Student: The target is a DUF6593 domain-containing protein from Boletales, possibly just one domain of it. Its sequence is: MLLTLSSENVRSTIFTCASGRPLYVSSTPRRFSWTTTIKKYVADDFQLEMKDRFEVAAQIRWRIFCPAKFRIGGKSLRSDSFLTKHGVTRRRWTFRGPDGRWYRWDVHRRVVVLSLDDLSHREVALYRRTTSRCFDILGVKSTKPCLEISPEIEHMLDLVILTFIYVEKLRMDKELKEIKES

The starting design is a 64-residue minibinder: EYDLEEFFEELMERAKDFAEKYFKNPKAYKAFMKLMRKFERLFEKLFGDDWDDDDDDDDDDDWR

Where does it sit?

Tutor: Its two helices meet target loops carrying Trp34, Ile64, Phe65 and Cys66, while its acidic tail lies by strands bearing Arg61, Lys69 and Arg71. Every structure and binding outcome here is computed, with nothing measured.

Student: With that as the baseline, what does E6D/R37P do?

Tutor: It comes out behind in the prediction, with no reliable pose. Binder residue 6 has no steady contact, but Arg37 rests on target Phe65 and Cys66. Proline there probably distorts the second helix.

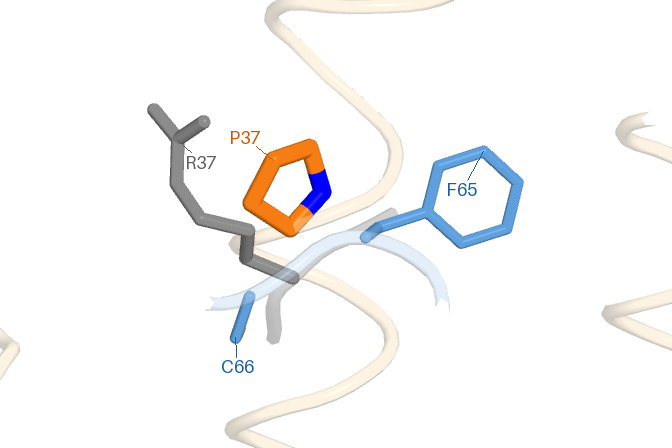
R37P near target Phe65 and Cys66, with the old side chain gray, the new one orange and target residues blue. The close-ups each come from a single predicted structure, whose polar contacts are dashed; a bond that most other predictions lack is treated as absent in the text.

Student: And E40I/D57K?

Tutor: Predicted binding is far weaker, and the binder's placement becomes uncertain. Its Glu40 hydrogen-bonds to the backbone of target Ile64, Phe65 and Cys66, which isoleucine's side chain cannot do. That is the likelier cause, since binder Asp57 has no lasting contact.

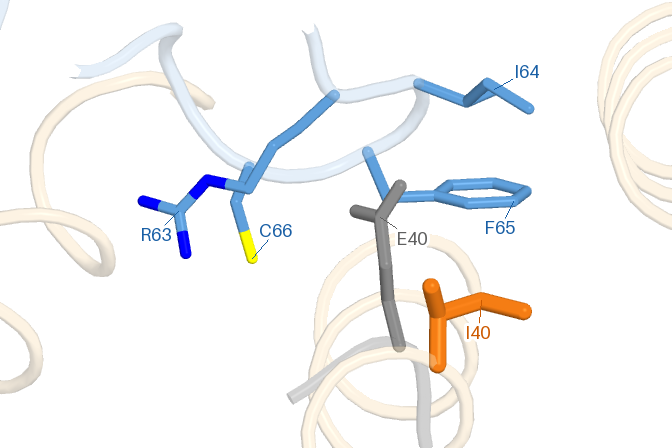
E40I overlaid on the baseline pose, with target Arg63, Ile64, Phe65 and Cys66.

Student: What about M36E?

Tutor: The calculation disfavors it and finds no dependable pose. Binder Met36 lies against target Phe65, so glutamate presumably puts a charge where the ring needs a nonpolar neighbor.

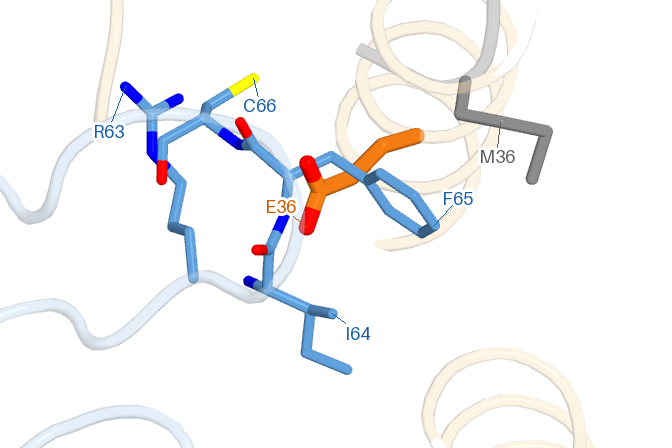
M36E overlaid on the baseline pose, with target Arg63, Ile64, Phe65 and Cys66.

Student: E20K/R37Q?

Tutor: It comes out about level, so the baseline stays. Binder residue 20 loses only a glancing contact with target Lys177. Gln37 still touches target Phe65 and Cys66 and adds a hydrogen bond to the Phe65 backbone, suggesting this position needs no positive charge.

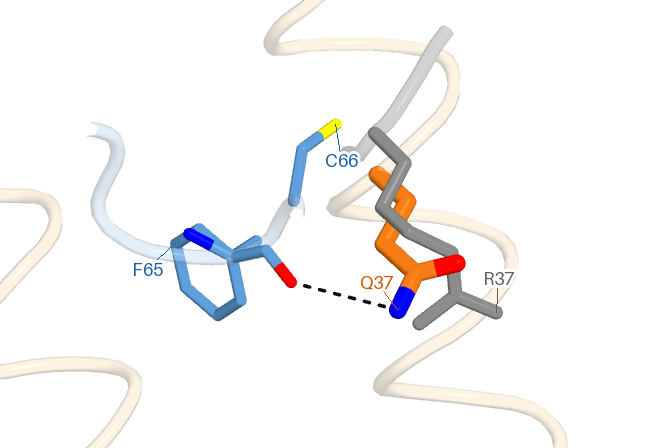
R37Q beside target Phe65 and Cys66.

Student: How does M12I/E44A fare?

Tutor: It is less likely to bind, by the model, and has no trustworthy pose. Binder Met12 sits against target Ile64 and Phe65, while Glu44 touches target Trp34 and forms salt bridges with Arg61 and Arg63. Branched isoleucine may fit poorly, or alanine may be too small.

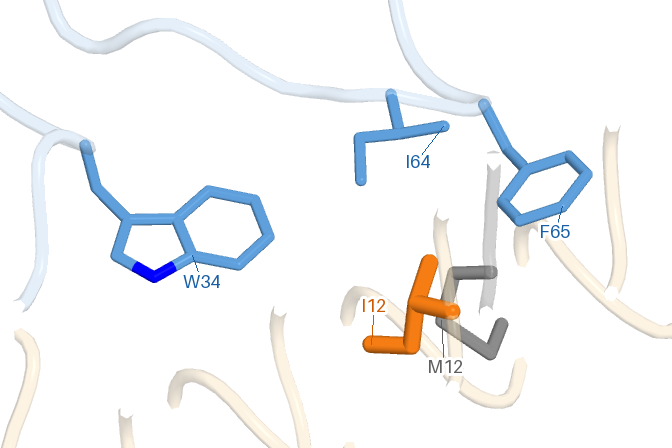
M12I near target Trp34, Ile64 and Phe65.

Student: And E1H/E44P?

Tutor: It is predicted to destabilize the complex. Binder residue 1 has no steady contact either way. Pro44 keeps target Trp34 but loses both arginines, and may bend the helix. Binder Arg41 also leaves target Cys66, and a new contact between binder Phe47 and target Phe32 apparently cannot compensate.

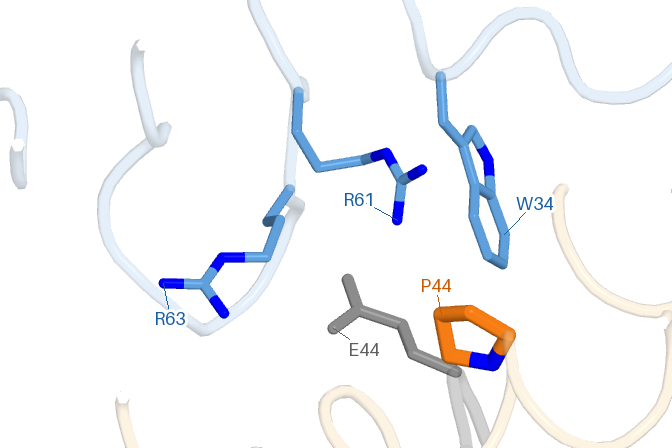
E44P with target Trp34, Arg61 and Arg63.

Student: What happens with F7A/E9N?

Tutor: It comes out ahead in the prediction and becomes the baseline. Binder residue 7 stays off the interface. Asn9 keeps touching target Trp34 and Ile64 but lacks glutamate's hydrogen bond to Trp34, and binder Glu5 leaves target Phe32. These contacts don't explain the gain, and neither change is isolated.

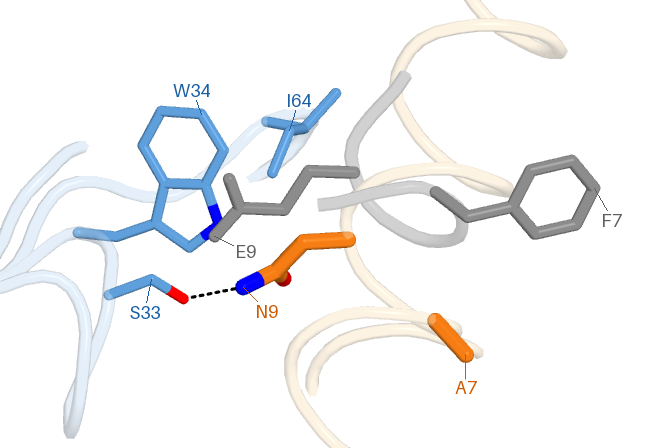
F7A/E9N, with target Ser33, Trp34 and Ile64.

Student: D49Q?

Tutor: Predicted binding is essentially unchanged, and the baseline holds. Binder Asp49 forms a salt bridge with target Arg61, which glutamine only grazes, while binder Glu5 regains target Phe32. That bridge seems dispensable.

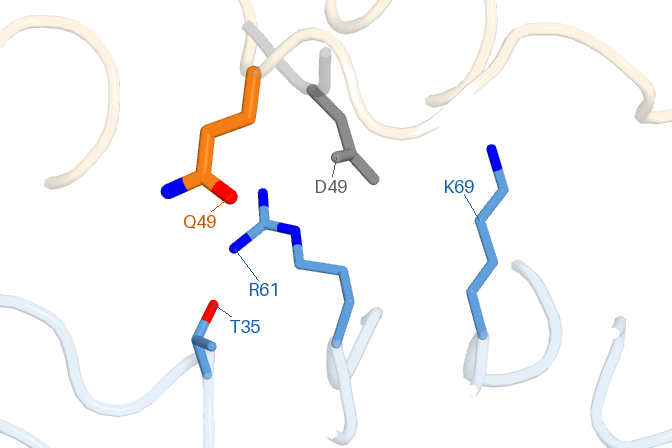
D49Q near target Thr35, Arg61 and Lys69.

Student: What about E40L/W51Y?

Tutor: The calculation strongly disfavors it, and no clear pose emerges. Leucine cannot make binder Glu40's hydrogen bonds to the target backbone. Binder Trp51 spreads across target Gln59, Arg61, Lys69, Phe70 and Arg71, which the smaller tyrosine may cover less well. Their separate costs are unknown.

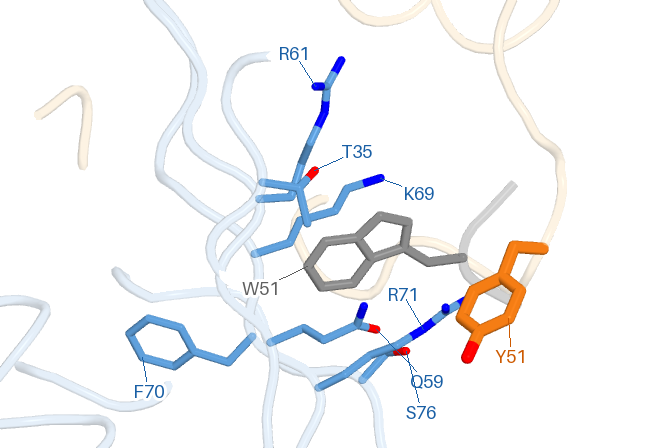
W51Y overlaid on the baseline pose, with target residues including Gln59, Arg61, Lys69, Phe70 and Arg71.

Student: And N9D/E13K?

Tutor: Predicted binding is weaker. Binder Asp9 gains a hydrogen bond to target Trp34 but loses Ile64, which Lys13 still touches, as glutamate does. The lost packing or the altered charges could be responsible; the added hydrogen bond isn't enough.

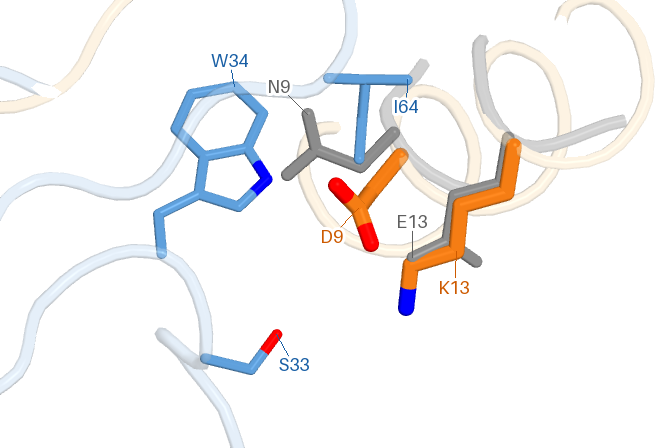
N9D/E13K, with target Ser33, Trp34 and Ile64.

Student: How about M12I/R41K?

Tutor: This design falls behind in the prediction. Binder Ile12 still meets target Ile64 and Phe65, and Lys41 still meets Cys66, so the contacts offer no explanation. Both designs containing M12I lose ground, hinting that flexible methionine fits better, though each carries a second change.

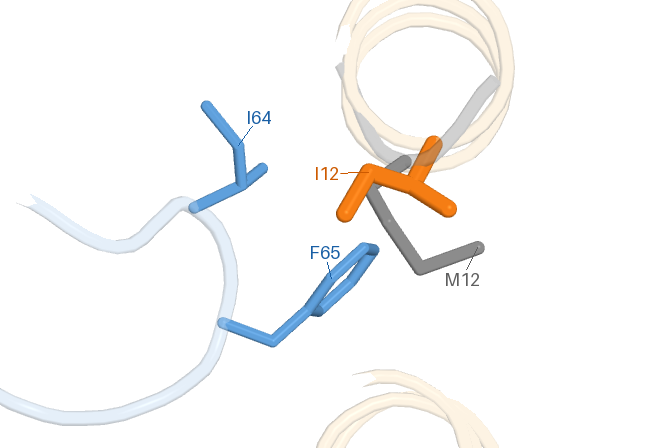
M12I beside target Ile64 and Phe65.

Student: D50S?

Tutor: By the model, it is about as likely to bind, so the baseline remains. The backbone hydrogen bond from binder residue 50 to target Arg71 goes, as does the bridge from binder Asp49 to target Arg61, while binder Glu5 gains a hydrogen bond to target Trp34. This stretch of tail appears forgiving.

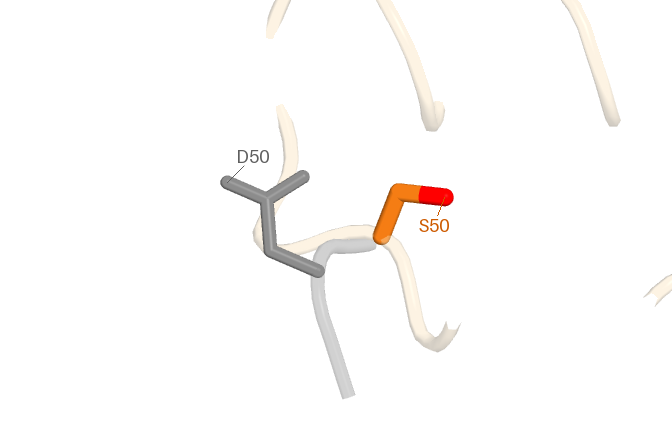
D50S, with no target residue near enough to draw.

Student: And E40R?

Tutor: It is far less likely to bind, by the model, with no settled pose. This isolates binder position 40. Glutamate probably accepts hydrogen bonds from backbone NH groups in the target's Ile64 to Cys66 loop. Arginine, isoleucine and leucine side chains cannot, and arginine also brings positive charge near target Arg63.

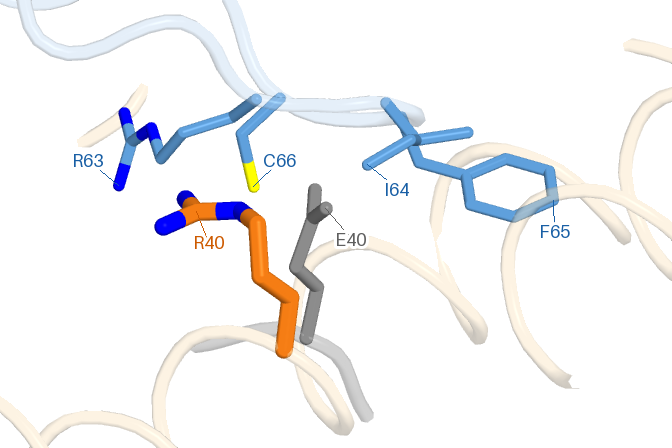
E40R overlaid on the baseline pose, with target Arg63, Ile64, Phe65 and Cys66.

Student: What does E5I do?

Tutor: It is predicted to stabilize the complex and becomes the baseline. Binder Glu5 has no steady contact, whereas isoleucine nestles against target Phe32 and Trp34. Covering those rings with a nonpolar side chain plausibly outweighs binder Asn9 losing touch with Trp34.

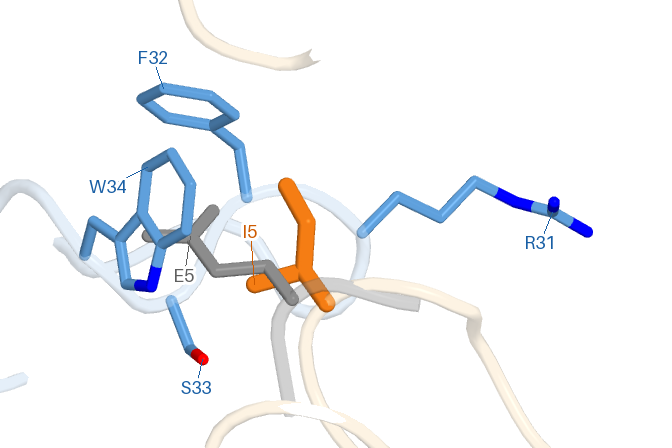
E5I with the old binder overlaid on the new pose, beside target Arg31, Phe32, Ser33 and Trp34.

Student: And R41I/E44H?

Tutor: The calculation favors it, so both changes are kept. Binder Ile41 preserves the contact with target Cys66. His44 gives up glutamate's salt bridge to target Arg63 but lies against Trp34, Arg61 and Arg63. In the tail, Asp52 and Asp57 gain bridges to target Arg61 and Arg78. Removing binder Arg41's charge near this basic surface may help, as may histidine's ring, but their effects aren't separated.

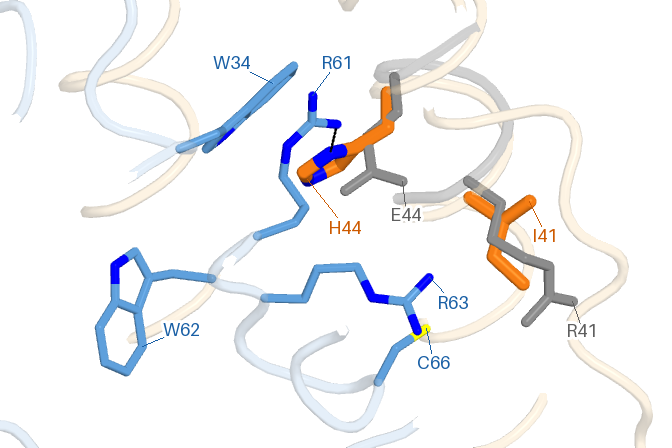
R41I/E44H, with target Trp34, Arg61, Trp62, Arg63 and Cys66.

Student: Which design is best overall?

Tutor: That one, carrying E5I/F7A/E9N/R41I/E44H. It comes out far ahead of the start in the prediction, with a confidently modelled interface. Its sequence is: EYDLIEAFNELMERAKDFAEKYFKNPKAYKAFMKLMRKFEILFHKLFGDDWDDDDDDDDDDDWR

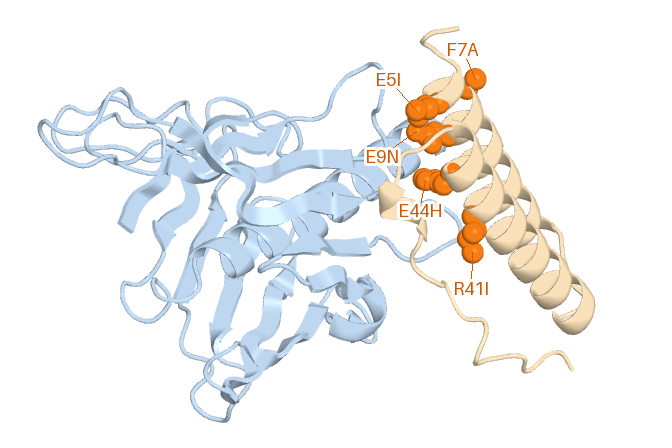
The final complex, with the target pale blue, the binder pale orange and side chains that differ from the start as orange spheres.

Student: So what does this target want from a binder?

Tutor: Above all, the predictions favor glutamate at binder position 40, hydrogen-bonding to the backbone of target Ile64, Phe65 and Cys66. They favor nonpolar cover for the nearby rings: Met36 and probably Met12 on target Phe65, and Ile5 on target Phe32 and Trp34.

Binder Asn9, Ile41 and His44 belong to favored pairs of changes, and position 37 accepts arginine or glutamine. In the tail, Trp51 and several aspartates meet the target's basic strands, though Asp49 and Asp50 are each replaceable. The predictions argue against replacing Glu40, putting glutamate at 36 and, less certainly, placing proline in the second helix.